# Side-chain replacements in a nanobody directed at a Bernalvirus minor tail protein

The target was a minor tail protein from Bernalvirus, possibly a single domain of it.

Target sequence: MSLKTFKQDPTARLDYPVDWSAYLEPGDSIATATARTDTPGDGFTVEDPVALLEDTTIVWIATNNAALGTYTVSVHIVTVAGREDERSIKIQVTEQ

Starting nanobody (VHH): EVQLVESGGGLVQAGGSLRLSCVASGINFRLSIFAWYRQPPGNERDWVATISQFSTDYADSVKGRFTVSRDNAKNTLYLQMNSLEPEDTATYYCWDWDSEIWGQGTLVTVSS

Computed backbone of the complex, before any changes:
Amino acid sequence: MSLKTFKQDPTARLDYPVDWSAYLEPGDSIATATARTDTPGDGFTVEDPVALLEDTTIVWIATNNAALGTYTVSVHIVTVAGREDERSIKIQVTEQ
Amino acid sequence: EVQLVESGGGLVQAGGSLRLSCVASGINFRLSIFAWYRQPPGNERDWVATISQFSTDYADSVKGRFTVSRDNAKNTLYLQMNSLEPEDTATYYCWDWDSEIWGQGTLVTVSS
């Protein structure tokens, strides 16, 4: 699955949705979700906890003068039925 | 299929105001991230503003003058543009992050 890329200012805080509805079987739901950056850097924060809204995880990403460049953020879910999956997004920190 | 349709552009004098609309269909509007971009004549498309479910962000050139908002019941994204300057003349586009679909654009011309 190709990664979605979004541009974020080096001094911003935005919420990013990841829609899991196509993954979930009828009657299943998200039990837990966690997120991390696979591209660590000073000032780039993947906030805890990951918020859940229906079949969507919402990841808050704060940049505090983070270095310009592309960061990969991975979201991992465990469903009520015990299934697990992981999806990633790319955040391009750039001055806009 | 995802479709975005902008409207509300027109001719306005400097110092004036316009409100642009973007009606979206074929998406889960409430949970989507949208952005406004603009393309001045003869130039590249520039980012203007972003709106997610809980947050907004703006280009420095429009902060304090432009406000992005959404009406989830109407699947409509708005851009309120105040204190317009001739440099704001451009075709304005809405954009949906999830589908990566662009609208057709609406022309705003600001005369001095």

The site on the target comprised strand residues, including Phe6, Leu14 to Asp19, Leu53, Ile58 and Trp60, and loop residues such as Lys4, Asp9 and Glu54. Numbering runs sequentially along each chain, without an antibody scheme. All structures, and all gains or losses in binding, were computed rather than measured. Each design was made from, and compared with, the best design so far.

## 1. I33G and S55G

With I33G in CDR1 and S55G in CDR2, predicted binding was weaker. Ile33 had rested against the target's Phe6, Tyr16 and Pro17, while Ser55 touched its Leu14 and Trp60 and hydrogen-bonded to its Asp15. The variant could not be placed reliably. Glycine removes both side chains and loosens the backbone, so either replacement could have been responsible.

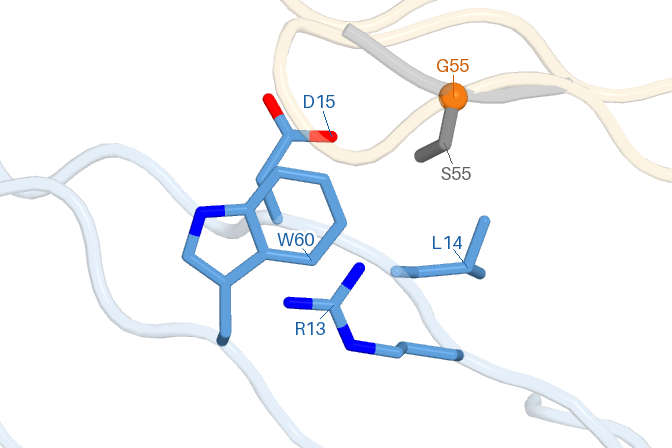
S55G overlaid on the earlier pose near target Leu14, Asp15 and Trp60, with the old side chain gray, the new orange and target residues blue. Only one of the repeated predictions is pictured each time, with dashes for its possible hydrogen bonds; a bond that most other predictions lack is treated as absent in the text.

## 2. W97V

W97V, in CDR3, was expected to reduce affinity. Trp97 had lain against the target's Lys4 and Phe6, and no dependable binding mode emerged with valine, which was probably too small to cover the same surface.

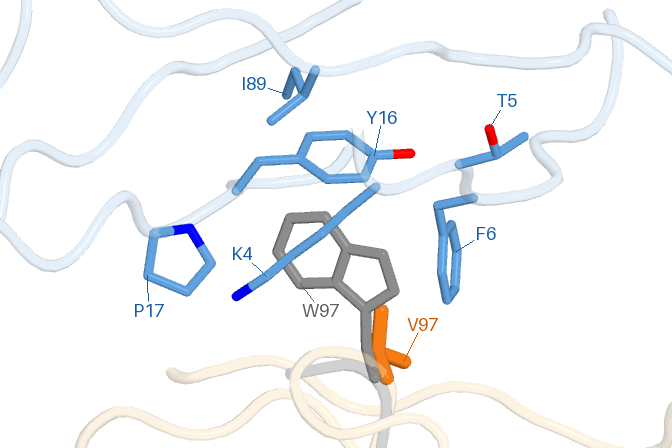
W97V overlaid on the earlier pose near target Lys4, Phe6 and Tyr16.

## 3. F54I

The CDR2 variant F54I was predicted to bind more weakly. Phe54 had contacted the target's Asp15 and Trp60, its backbone hydrogen-bonding to the former. The new pose was uncertain. Isoleucine is also hydrophobic, but its branch next to the backbone may have fitted this loop poorly.

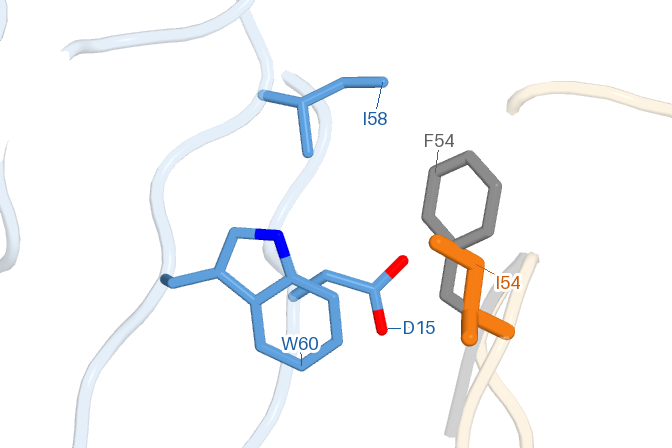
F54I beside target Asp15, Ile58 and Trp60.

## 4. F54V and W97Y

Combining F54V with W97Y gave weaker predicted binding. The contacts of Phe54 with target Asp15 and Trp60, and of Trp97 with target Lys4 and Phe6, gave way to an unresolved interface. Valine branches like isoleucine, and tyrosine offers less ring surface than tryptophan, but their effects could not be separated.

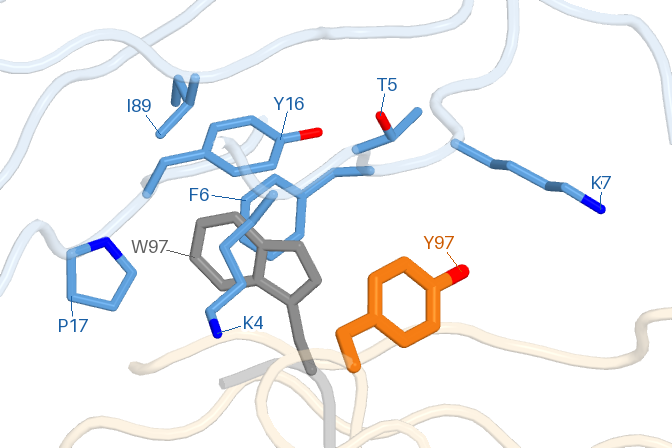
W97Y near target Lys4, Phe6 and Tyr16.

## 5. I33V

I33V was expected to lower affinity. Although valine is only one carbon smaller, the variant had no trustworthy pose, suggesting that Ile33 closely fitted the hydrophobic patch formed by the target's Phe6, Tyr16 and Pro17.

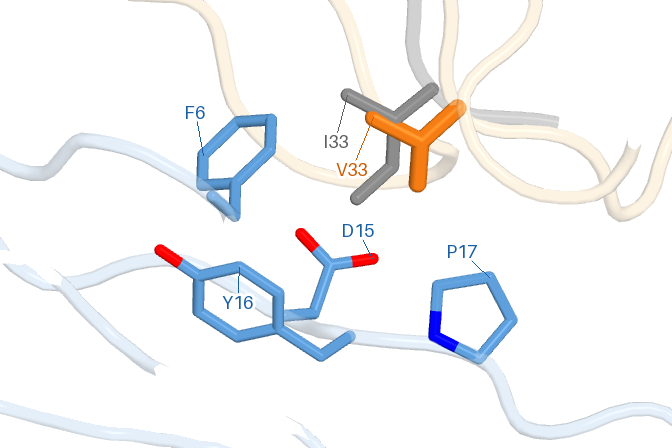
I33V facing target Phe6, Tyr16 and Pro17.

## 6. I33V and W97V

Predicted binding was weaker when I33V and W97V were made together. Both original side chains had touched the target's Phe6, and shrinking both left the binding mode undetermined, as shrinking each alone had done.

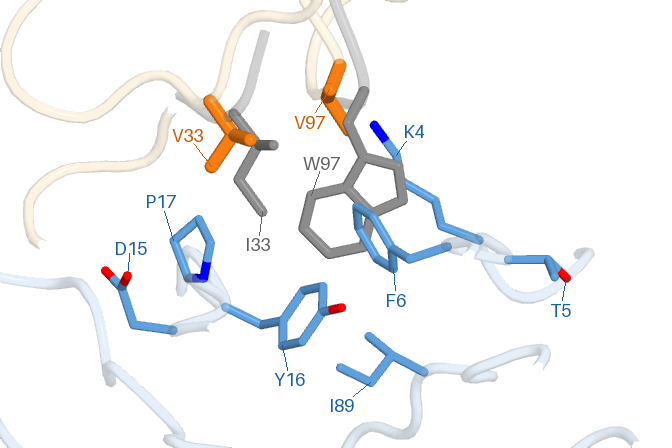
W97V and I33V near target Lys4, Phe6, Tyr16 and Pro17.

## 7. T50D

With T50D in CDR2, the nanobody was predicted to bind more weakly. Thr50 had sat against the target's Phe6, whereas the aspartate variant found no convincing position. Burying a carboxylate beside an aromatic ring, away from water, was probably costly.

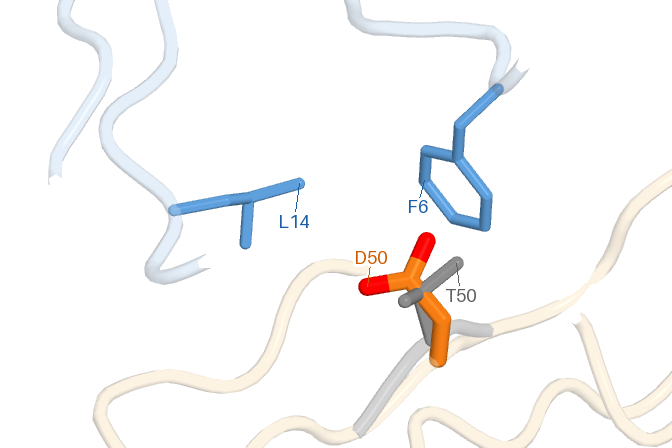
T50D overlaid on the earlier pose beside target Phe6 and Leu14.

## 8. S55N and D98G

S55N, paired with D98G in CDR3, was expected to reduce affinity. Ser55 had hydrogen-bonded to target Asp15, and Asp98 had formed a salt bridge with target Lys4. No reliable complex was obtained. Asparagine may have crowded the serine's position, or glycine may have made CDR3 too flexible.

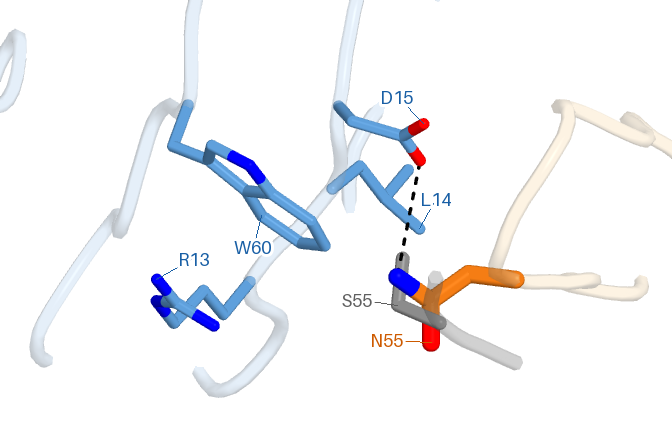
S55N near target Leu14, Asp15 and Trp60.

## 9. F54L and D98N

F54L with D98N gave stronger predicted binding, and this became the best design so far. Leu54 kept the backbone hydrogen bond to target Asp15 and the contact with target Trp60, but no longer packed against Asp15. Asn98 gave up the salt bridge to target Lys4 and lay against target Asp19, where a neutral amide plausibly suited better than an acid. Elsewhere, the nanobody's Asn28 gained a hydrogen bond to target Glu54, its Leu31 reached the same residue, and its Trp47 met target Lys7. Neither replacement could be credited alone.

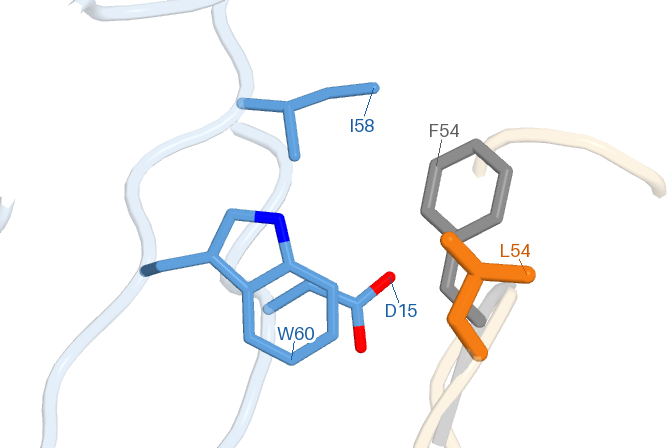
F54L beside target Asp15, Ile58 and Trp60.

## 10. L31Q and S55Y

The design carrying L31Q in CDR1 and S55Y was predicted to bind far more weakly. Leu31 had contacted the target's Leu53 and Glu54, and Ser55 had nestled against its Leu14, Asp15 and Trp60. The variant's placement was doubtful, perhaps because glutamine made a hydrophobic contact polar or because tyrosine was too bulky.

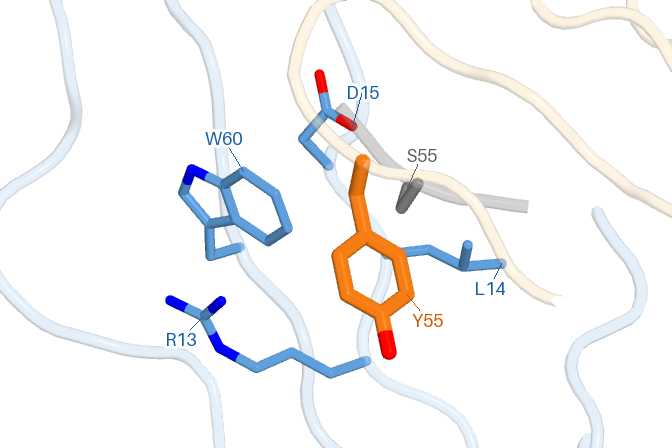
S55Y near target Leu14, Asp15 and Trp60.

## 11. S52R

S52R, in CDR2, was expected to reduce affinity sharply. Ser52 had hydrogen-bonded to both the backbone and side chain of target Asp15. Arginine could in principle pair with that acid, yet no credible pose resulted, suggesting that there was room only for a short side chain.

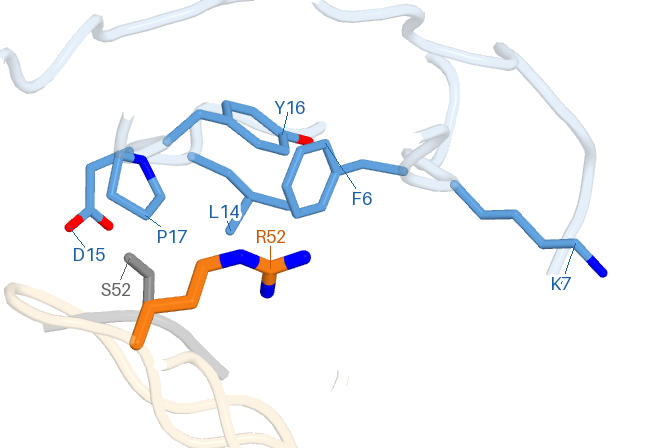
S52R near target Leu14, Asp15 and Tyr16.

## 12. R30A and N98R

Predicted binding was much weaker with R30A in CDR1 and N98R. Alanine could not reproduce the salt bridge from Arg30 to target Glu54, and arginine added considerable bulk where Asn98 had met target Asp19. Either might explain why the complex could not be modelled with confidence.

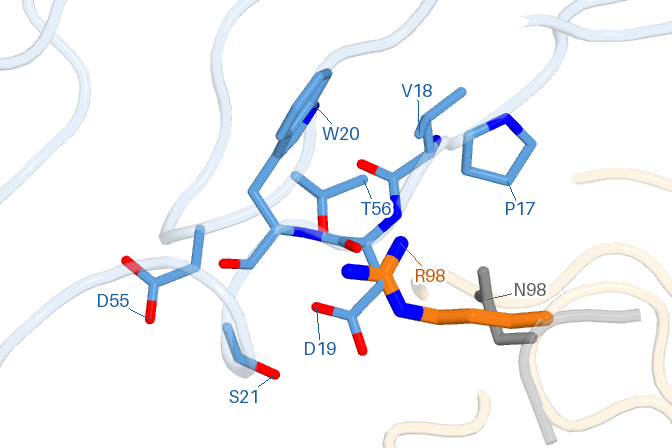
N98R overlaid on the earlier pose near target Pro17, Val18 and Asp19.

## 13. D57N

D57N, in CDR2, was expected to reduce affinity greatly. Asp57 had hydrogen-bonded to the backbone of target Asp9 and touched target Asp9, Ala12 and Leu14. Asparagine should have relieved the repulsion between the neighboring acids, yet the pose became unreliable. The contacts did not readily explain this result.

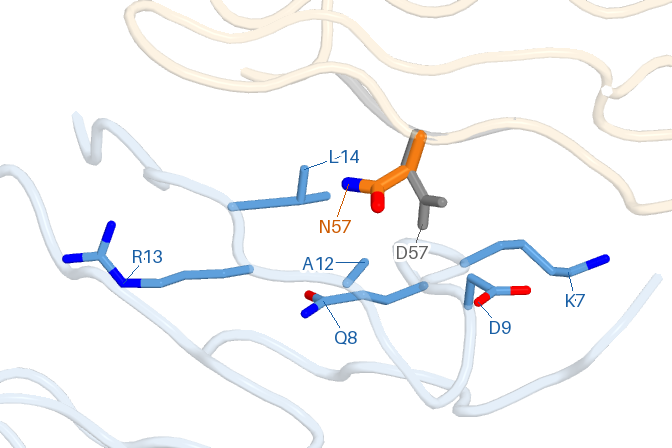
D57N overlaid on the earlier pose near target Asp9, Ala12 and Leu14.

## 14. I33T

The I33T variant was predicted to bind much more weakly, and its orientation was uncertain. Threonine is smaller and more polar than isoleucine, so it probably matched the target's Phe6, Tyr16 and Pro17 poorly, consistent with the valine result.

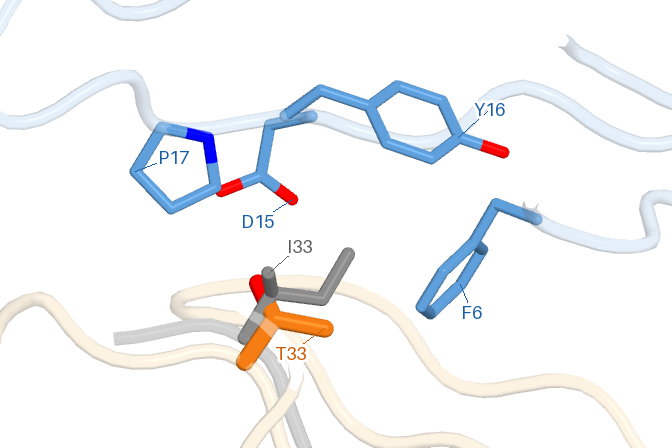
I33T facing target Phe6, Tyr16 and Pro17.

## 15. Q53M

Q53M, in CDR2, was expected to enhance affinity and was carried forward. Gln53 had contributed only a backbone hydrogen bond to target Asp15. Met53 retained it and also reached the target's Pro17 and Ile58, a nonpolar surface that probably suited a flexible thioether better than an amide. The nanobody's Leu31 regained a contact with target Thr56, while its Asp57 lost one with target Ala12.

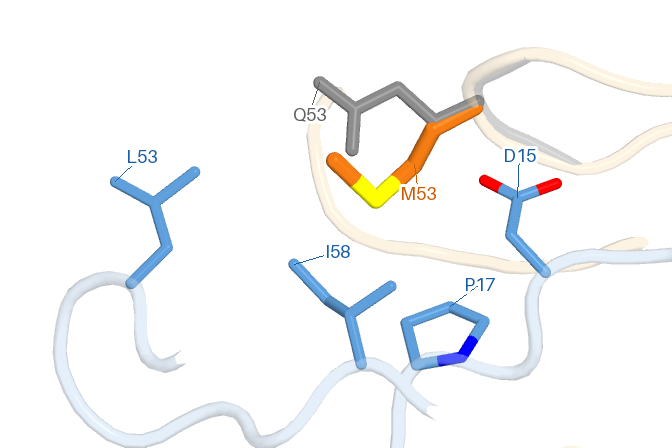
Q53M beside target Asp15, Pro17 and Ile58.

## 16. R30P and S32G

Making R30P and S32G in CDR1 left predicted binding far weaker. Pro30 made no persistent contact in place of the salt bridge to target Glu54, and Gly32, like the serine, only grazed target Pro17. The nanobody's Asn28 and Leu31 also lost hold of target Glu54, and Leu31 left target Thr56, although Leu54 gained contact with target Asp15. Besides removing a charge, the pair may have reshaped CDR1.

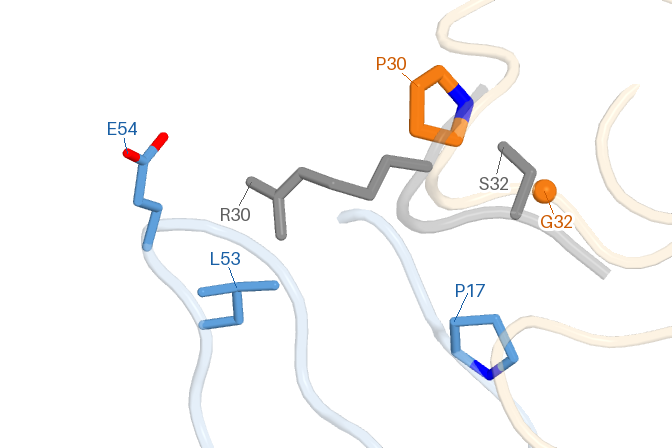
R30P and S32G near target Pro17, Leu53 and Glu54.

## 17. L54Y

With L54Y, the nanobody was predicted to bind more tightly, making this the best design so far. Tyr54 preserved the backbone hydrogen bond to target Asp15 and the contact with target Trp60, and added packing against Asp15. The flat ring probably covered this surface more fully than leucine. The framework's Asp60 also came to touch target Gln96.

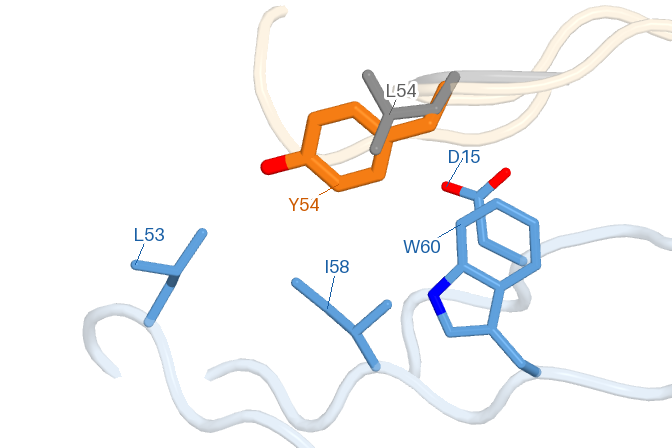
L54Y beside target Asp15, Ile58 and Trp60.

## 18. S52K and S55W

S52K together with S55W was expected to reduce affinity substantially. Both serines had hydrogen-bonded to the backbone and side chain of target Asp15, and the variant adopted no well-defined pose. The much larger side chains probably obstructed this close approach, though their separate effects were unknown.

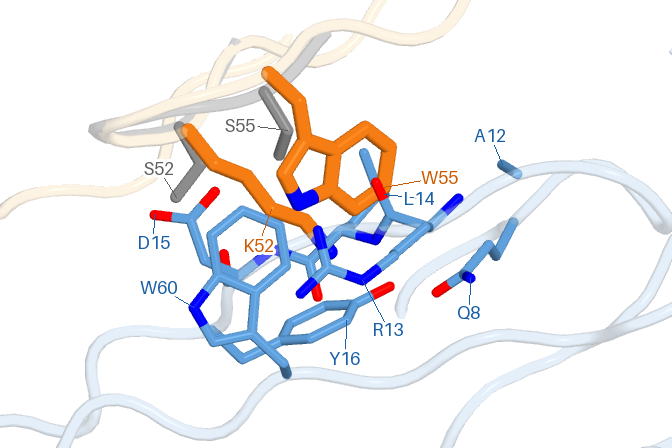
S55W and S52K overlaid on the earlier pose near target Leu14, Asp15 and Trp60.

## Final design and preferences of the target

Design 17 was the best overall. It carried Q53M, F54Y and D98N relative to the start, had a confidently modelled interface, and was predicted to bind far more tightly.

Final sequence: EVQLVESGGGLVQAGGSLRLSCVASGINFRLSIFAWYRQPPGNERDWVATISMYSTDYADSVKGRFTVSRDNAKNTLYLQMNSLEPEDTATYYCWDWNSEIWGQGTLVTVSS

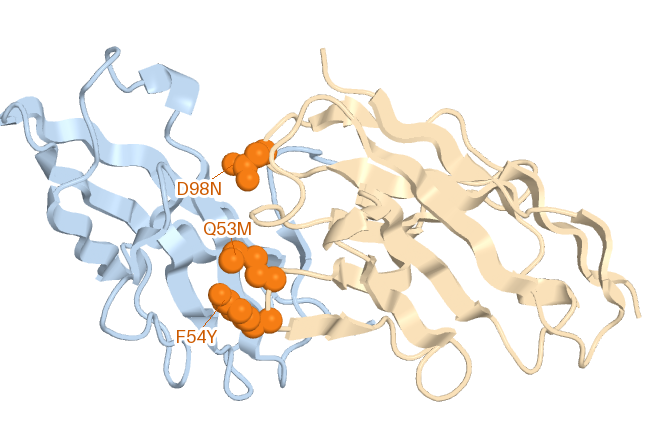
The final complex, with the target pale blue, the nanobody pale orange and side chains differing from the start as orange spheres.

The predictions favored a CDR2 held closely around target Asp15, with small, hydrogen-bonding serines at nanobody positions 52 and 55. Between them, they favored methionine at 53, reaching target Pro17 and Ile58, and tyrosine at 54, against target Trp60. The hydrophobic surface around target Phe6 was best served by the nanobody's Ile33, an uncharged Thr50 and the large ring of Trp97. Asp57 was preferred to asparagine despite the nearby target Asp9. Arg30 and Leu31 near target Glu54, and Asn98 against target Asp19, belonged to the favored design, although none was tested alone.

The predictions argued against bulk at nanobody positions 52 and 55, smaller side chains at 33 and 97, an acid at 50, branching next to the backbone at 54, and paired replacements that disrupted the hold of CDR1 on target Glu54.